Student: What surface does this nanobody cover on its target, a DUF493 domain-containing protein from Bradymonadales?

The target sequence is: MTERSSLLDKLKAVHEFPGSYVFKVIGTNSPEFISRVVQAAVIVLGEPSEISISTRESSGGKHLSVTLTVEVHEAEAVLDIYELLRVVEGVRFLL

The starting nanobody is: QVQLQESGGGTVQPGGSLKLSCSAAPEITSRIRAMGWFRQAPGQEREFVAGIYLRSGYPYYADSVKGRFTISRDNAMNAVYLQMNSVKAEDTAVYYCAAQNVLTTDFSPDEYDYWGQGTQVTVSS

Co-folded model of the target and the binder:
Amino acid sequence: MTERSSLLDKLKAVHEFPGSYVFKVIGTNSPEFISRVVQAAVIVLGEPSEISISTRESSGGKHLSVTLTVEVHEAEAVLDIYELLRVVEGVRFLL
Amino acid sequence: QVQLQESGGGTVQPGGSLKLSCSAAPEITSRIRAMGWFRQAPGQEREFVAGIYLRSGYPYYADSVKGRFTISRDNAMNAVYLQMNSVKAEDTAVYYCAAQNVLTTDFSPDEYDYWGQGTQVTVSS
């Protein structure tokens, strides 16, 4: 049994692929953190066709909320991006 | 059983080229997400050389080898190759193939689940 296979089924039931997917990541307020978040998506997608990024300070400037919008062609990519985002240095929350 | 098997090591002149290969045993190919190369010179720690994410083919390189080495993977995602060009005396080391079950952006040896036995590369004039 794979927990991953169950998650893939749930993603496919709710989202269309290919399609736009939004990741929200909260962590360290630094340009290096932003770069690491973007890199996680690039690693999984190889060469992203479209990435949209926006940031917003939170917690009085201690933290940064990064919103990453990407075109993904398969549910597997969404799970792989989450897997990498979990281990990005400086990540506090994945939403 | 051997889970990763390297080949292609040997002696090469400075400025020359050498290609290393590493194959993953069938027992691990469904679990591994990334493969790469480390090297270790006498008296030094293993250091990252190059890696590749198997599904996307996205490569990573240590600064010391960028522009000289190229990592690639086969279509079946069970083997990787390290093309070493413009080699230098500093490239002399035992080269180890390594693989990961879990994707990470940390290339320390501790993040790798499988290791080959190593293949010697010697750059000498």

Tutor: It covers a mostly helical face where hydrophobic side chains lie beside acidic ones. At the start, binder residues Y53, Y58 and Y60 in CDR2 gather around target I43, while R33 in CDR1 and L103 in CDR3 meet target D80 and E83. Numbering is sequential along each chain, with no antibody scheme. All structures and effects on binding here come from computation rather than experiment. Each variant is compared with the current lead, the best design so far.

Student: What happens with Y53I and R55H in CDR2, plus T104H in CDR3?

Tutor: The modelled interaction gets much weaker. Originally Y53 rests against target I43, R55 grazes target E74 and D80, and T104 grazes target L84 and V87. The variant cannot be placed reliably, so its contacts are unknown, and no single substitution can be blamed.

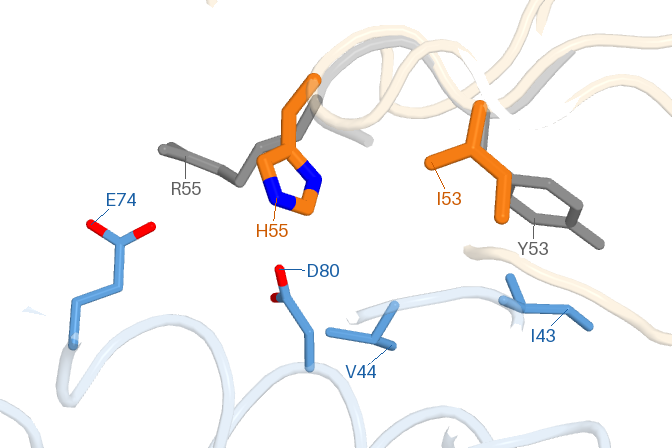
R55H and Y53I overlaid on the earlier pose, with old side chains gray, new ones orange, and target I43, V44, E74 and D80 blue. Throughout, dashed lines are the polar contacts of just the one model drawn; some don't hold up in repeat predictions, and the text doesn't count them.

Student: What about R33K in CDR1?

Tutor: It is computed to be unfavorable. R33 forms salt bridges with target D80 and E83, despite lying near the target's positive R4. Lysine keeps the charge but yields no dependable pose. Arginine's broad guanidinium group may span these acids better.

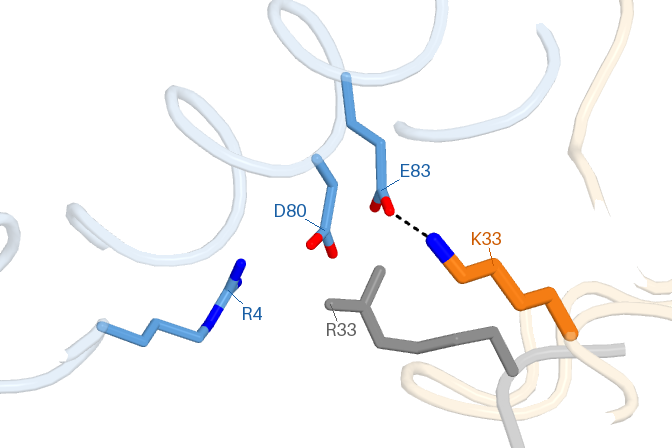
R33K with target R4, D80 and E83.

Student: And S56W in CDR2?

Tutor: It is disfavored by the calculation. S56 hydrogen-bonds to the backbone of target I43. Tryptophan removes that hydroxyl and adds considerable bulk, but where it settles in this variant is uncertain.

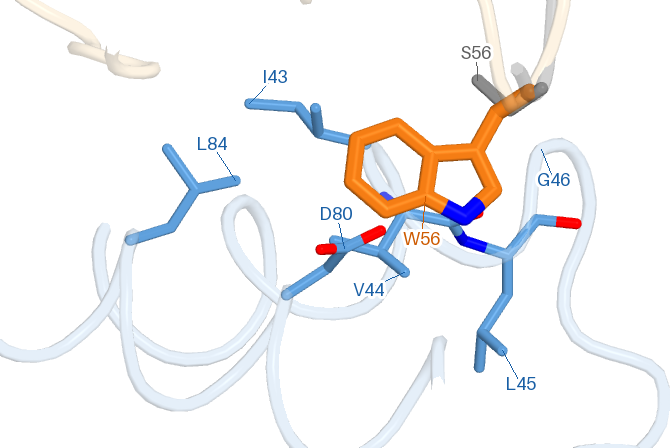
S56W overlaid on the earlier pose, near target I43, V44, D80 and L84.

Student: How does T104S fare?

Tutor: The modelled interaction gets weaker. T104 only brushes target L84 and V87, and the serine variant has no trustworthy placement. Threonine's extra methyl may help shape CDR3 or cover that hydrophobic edge.

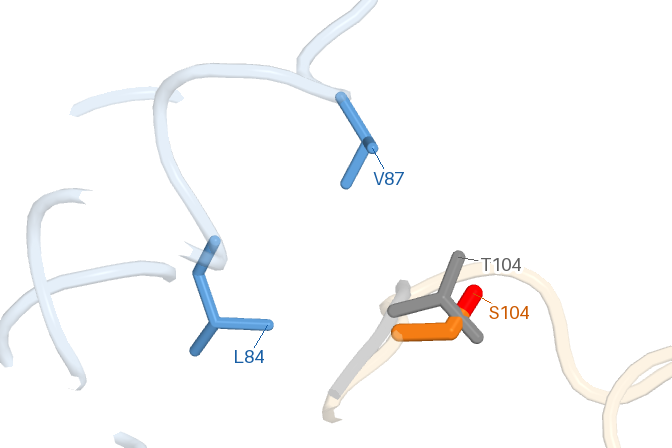
T104S with target L84 and V87.

Student: What does Y53M do?

Tutor: It is computed to be unfavorable. Y53 lies against target I43, whereas methionine's contacts cannot be assigned. A flexible chain may be a poor replacement for a flat, rigid ring here.

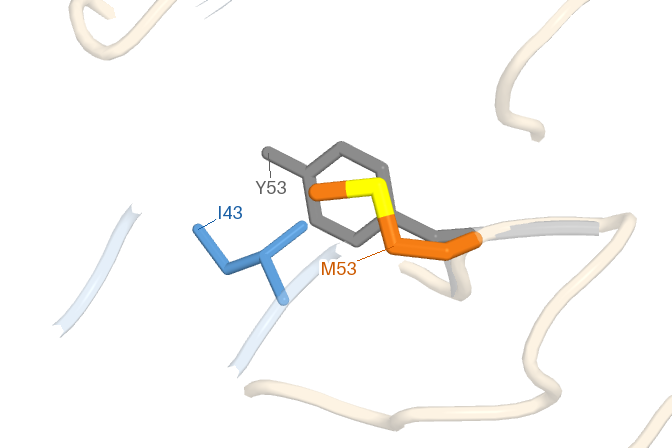
Y53M overlaid on the earlier pose, beside target I43.

Student: What about Y53F, R55K and S56A together?

Tutor: The combination is strongly disfavored by the calculation. It keeps a ring at 53 and a positive charge at 55, but removes the serine hydroxyl at the target's I43 backbone, along with the tyrosine hydroxyl. The new arrangement is unresolved, and the effects cannot be separated.

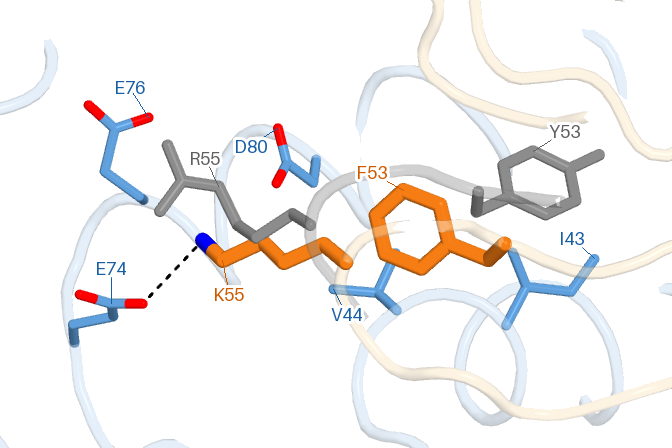
Y53F and R55K with target I43, V44, E74, E76 and D80.

Student: And V102P, F107I and P109D, all in CDR3?

Tutor: The modelled interaction gets weaker. V102 lightly touches target E83, while F107 and P109 make no lasting target contact. Adding one proline and removing another could reshape the loop, though there is no reliable pose to confirm it.

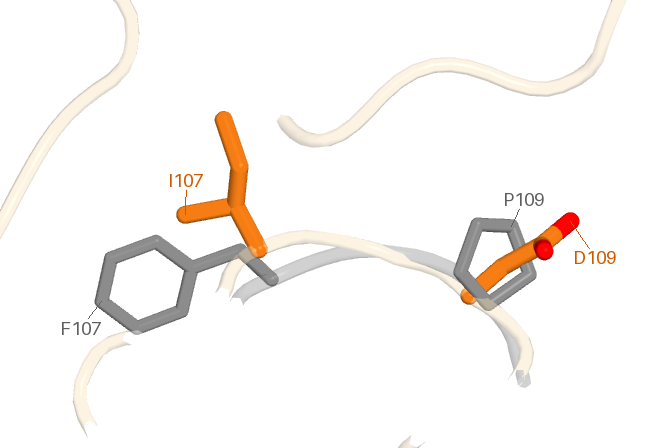
F107I and P109D overlaid on the earlier pose, with no target residue close enough to draw.

Student: What comes of R31S in CDR1?

Tutor: The modelled interaction is essentially unchanged, so the starting design remains the current lead. Neither residue at 31 engages the target steadily. Binder R55 gains a salt bridge with target E76, without an evident net benefit.

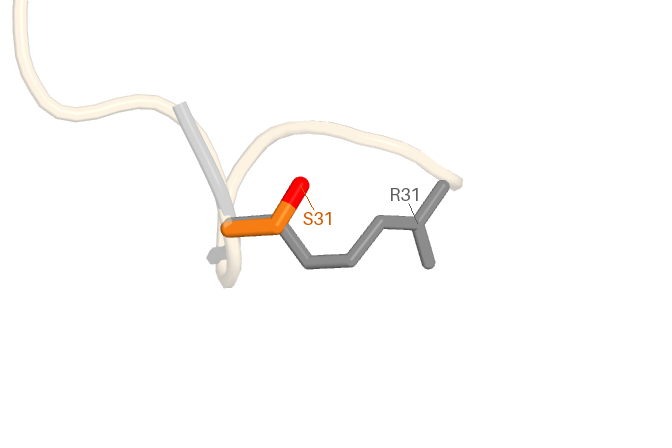
R31S, with no target residue close enough to draw.

Student: How about R33Y, Y53L and S56Y?

Tutor: Together they are computed to be highly unfavorable. They replace the arginine pairing with target D80 and E83, the ring against target I43, and the serine bonded to its backbone. Any of these could matter, and the variant's placement is uncertain.

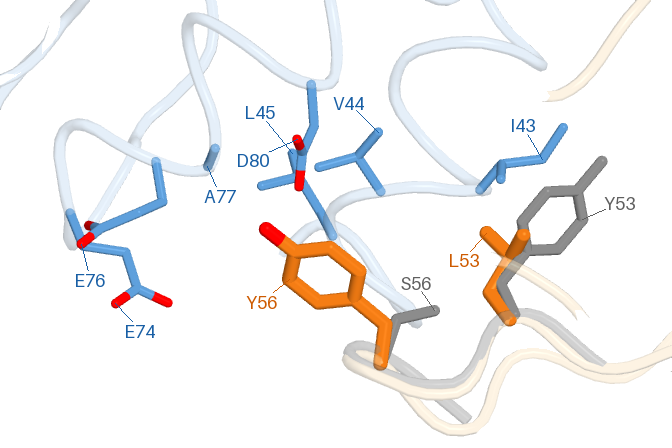
S56Y and Y53L overlaid on the earlier pose, near target I43, V44, E74 and D80.

Student: What if R31S and S56W are combined with D106T in CDR3?

Tutor: The modelled interaction gets stronger, and this variant becomes the current lead. The binder shifts. In place of serine's backbone bond, W56 nestles against target I43, V44, D80 and L84 and hydrogen-bonds to D80. Binder R55 also leans on D80, while R33 loses its bridge to that acid and moves away from target R4. Positions 31 and 106 have no steady target contact before or after.

Tryptophan's large ring and NH donor plausibly suit this mixed hydrophobic and acidic patch. Yet S56W alone is disfavored and R31S alone is neutral, so the gain cannot be assigned to tryptophan by itself.

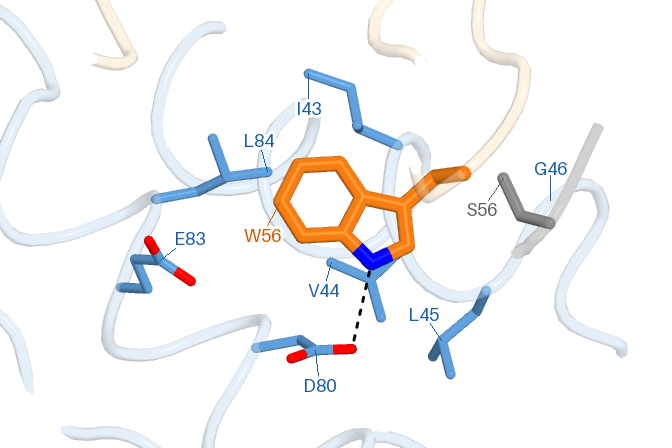
S56W with target I43, V44, D80, E83 and L84.

Student: What does T104S do in this background?

Tutor: It is strongly disfavored by the calculation. T104 now just skims target V87, and the serine variant cannot be positioned with confidence. So slight a contact does not explain so large a loss.

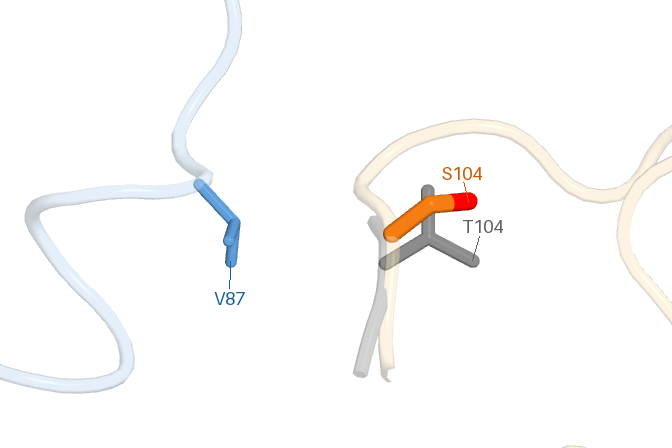
T104S overlaid on the earlier pose, near target V87.

Student: And Y60D in CDR2?

Tutor: It is computed to be favorable and joins the current lead. Y60 no longer holds its original contact with target I43, and aspartate makes no persistent contact either. The contacts leave this gain unexplained.

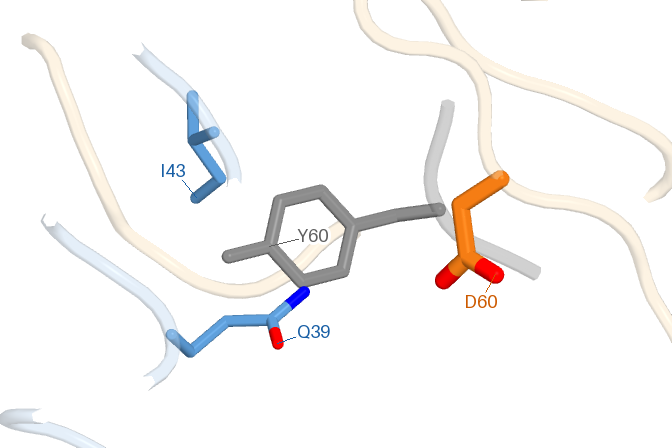
Y60D with target Q39 and I43.

Student: What about F107I by itself?

Tutor: It is favored by the calculation and carried forward. Neither side chain steadily touches the target, but binder Y53 gains contact with target L84. The smaller residue may let the loops settle differently. Its earlier appearance with V102P and P109D, on a different background, shows that a disfavored group need not rule out each member.

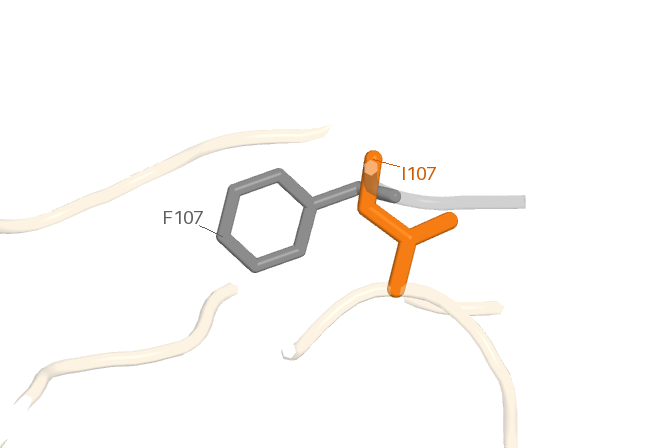
F107I, with no target residue close enough to draw.

Student: What follows from T29I in CDR1 with T104S and S108T in CDR3?

Tutor: The modelled interaction gets much weaker. Positions 29 and 108 still lack stable target contacts, and S104 brushes target L84 and V87 as threonine does. However, the binder shifts and Y53 loses target L84. R33, which in the current lead again bridges target D80 and lies near R4, loses both relationships. The cost may come from this repositioning.

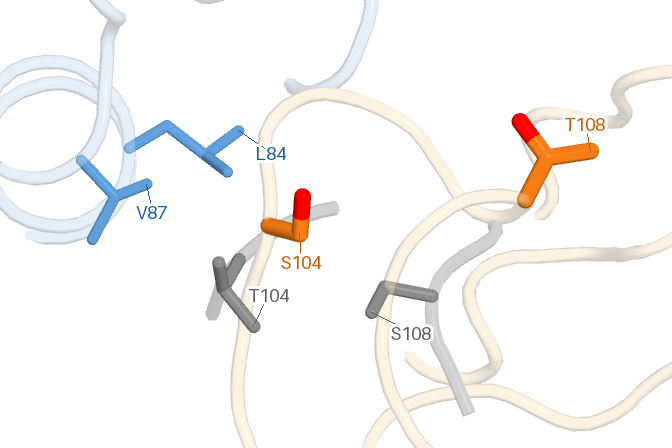
T104S and S108T with target L84 and V87.

Student: How does R33K fare on the current lead?

Tutor: It is computed to be very unfavorable. Arginine bridges target D80 and E83, whereas lysine keeps no steady contact. In the shifted pose, binder R55 trades target E74 for D80 and approaches the positive R4, while Y53 leaves target I43 and L84 for V87. This suggests that R33 helps align the whole interface, which charge alone does not achieve.

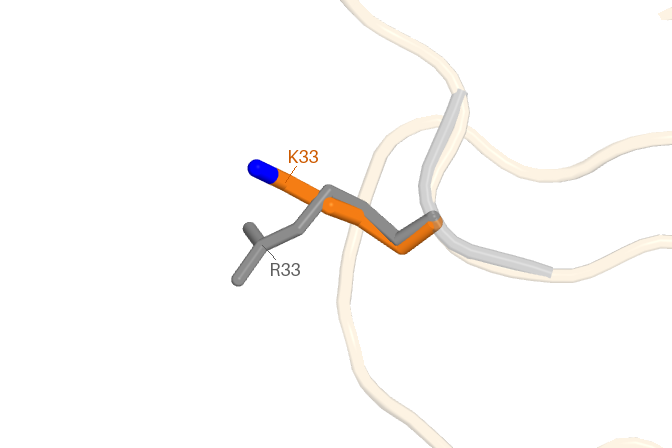
R33K with the old binder overlaid on the new pose and no target residue close enough to draw.

Student: And P109D alone?

Tutor: It is heavily disfavored by the calculation. Neither residue has a lasting target contact, so contacts offer no explanation. Proline may restrain CDR3 in a useful shape.

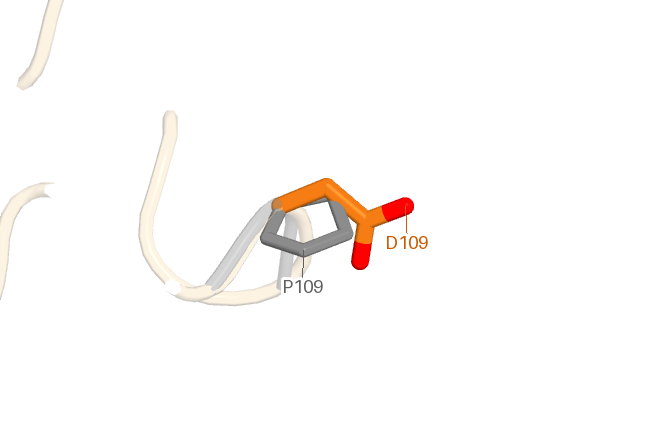
P109D with the old binder overlaid on the new pose and no target residue close enough to draw.

Student: What about T104S alone, now that D60 and I107 are present?

Tutor: The modelled interaction again gets much weaker. T104 lightly meets target L84 and V87, and serine gives no dependable pose. A loss on every background tried suggests that threonine's branched shape supports the loop.

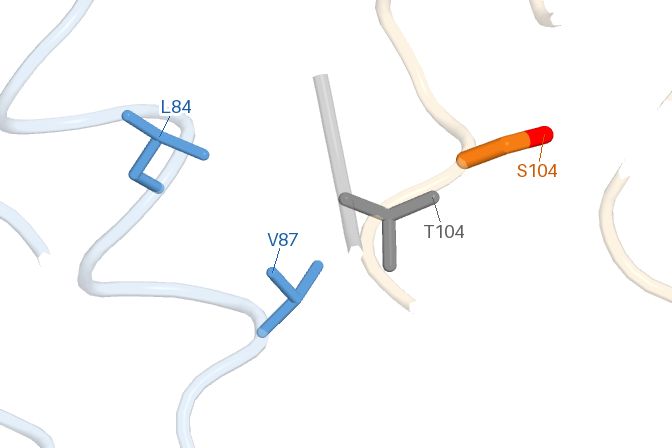
T104S overlaid on the earlier pose, near target L84 and V87.

Student: What happens with W56N, Y58V and T104Y?

Tutor: They are computed to be strongly unfavorable. In the current lead, W56 lies against target V44, E74, E76, A77 and D80, with a hydrogen bond to D80. Y58 covers target V42 and I43 and hydrogen-bonds to Q39. Removing these rings probably sacrifices coverage, while tyrosine at 104 might crowd target L84 and V87. With the variant's placement unresolved, these remain inferences.

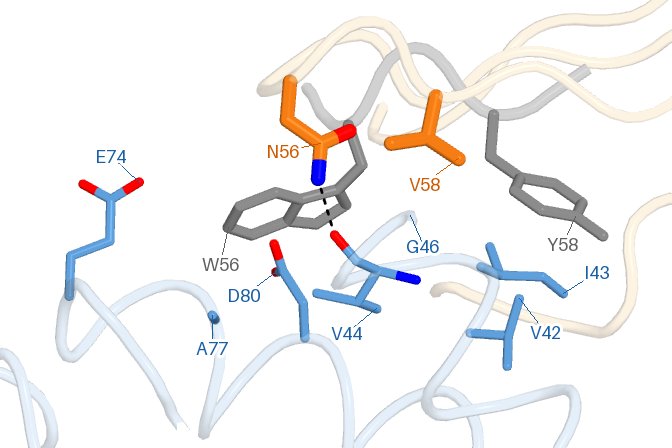
W56N and Y58V with target V42, I43, V44, E74, A77 and D80.

Student: Which design comes out best overall?

Tutor: The one carrying R31S, S56W, Y60D, D106T and F107I. Its modelled interaction is much stronger than the starting design's, and its interface is predicted with confidence.

Its sequence is: QVQLQESGGGTVQPGGSLKLSCSAAPEITSSIRAMGWFRQAPGQEREFVAGIYLRWGYPDYADSVKGRFTISRDNAMNAVYLQMNSVKAEDTAVYYCAAQNVLTTTISPDEYDYWGQGTQVTVSS

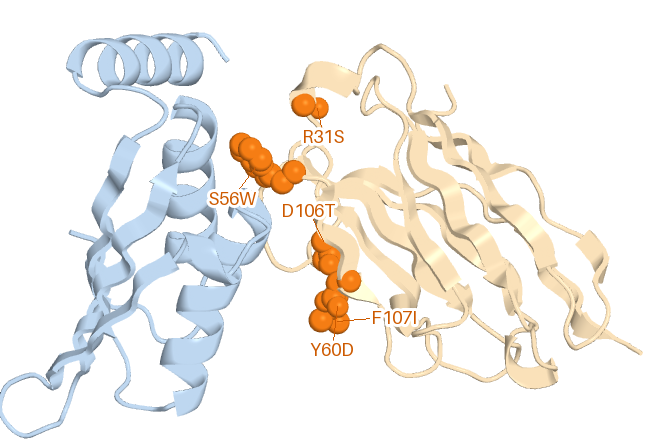
The final complex, with the target pale blue, the binder pale orange, and side chains that differ from the start as orange spheres.

Student: So what does this target want from a binder?

Tutor: The predictions favor aromatic rings over its hydrophobic patch and arginines facing its acids. Binder Y53 covers target I43 and L84, while Y58 covers V42 and I43 and bonds to Q39. W56, favored in company with S31 and T106, reaches from target V44 to D80. Binder R33 pairs with target D80 and E83, and R55 with E74 and E76. L103 supplies an aliphatic side chain against target D80, E83 and L84. The roles of R55, Y58 and L103 rest mainly on contacts, since none is changed alone.

The predictions also favor D60 and I107, and keeping T104 and P109, although these touch the target little or not at all. They argue against lysine at 33, methionine at 53, serine at 104 and aspartate at 109, and against assuming that a conservative or peripheral substitution is harmless.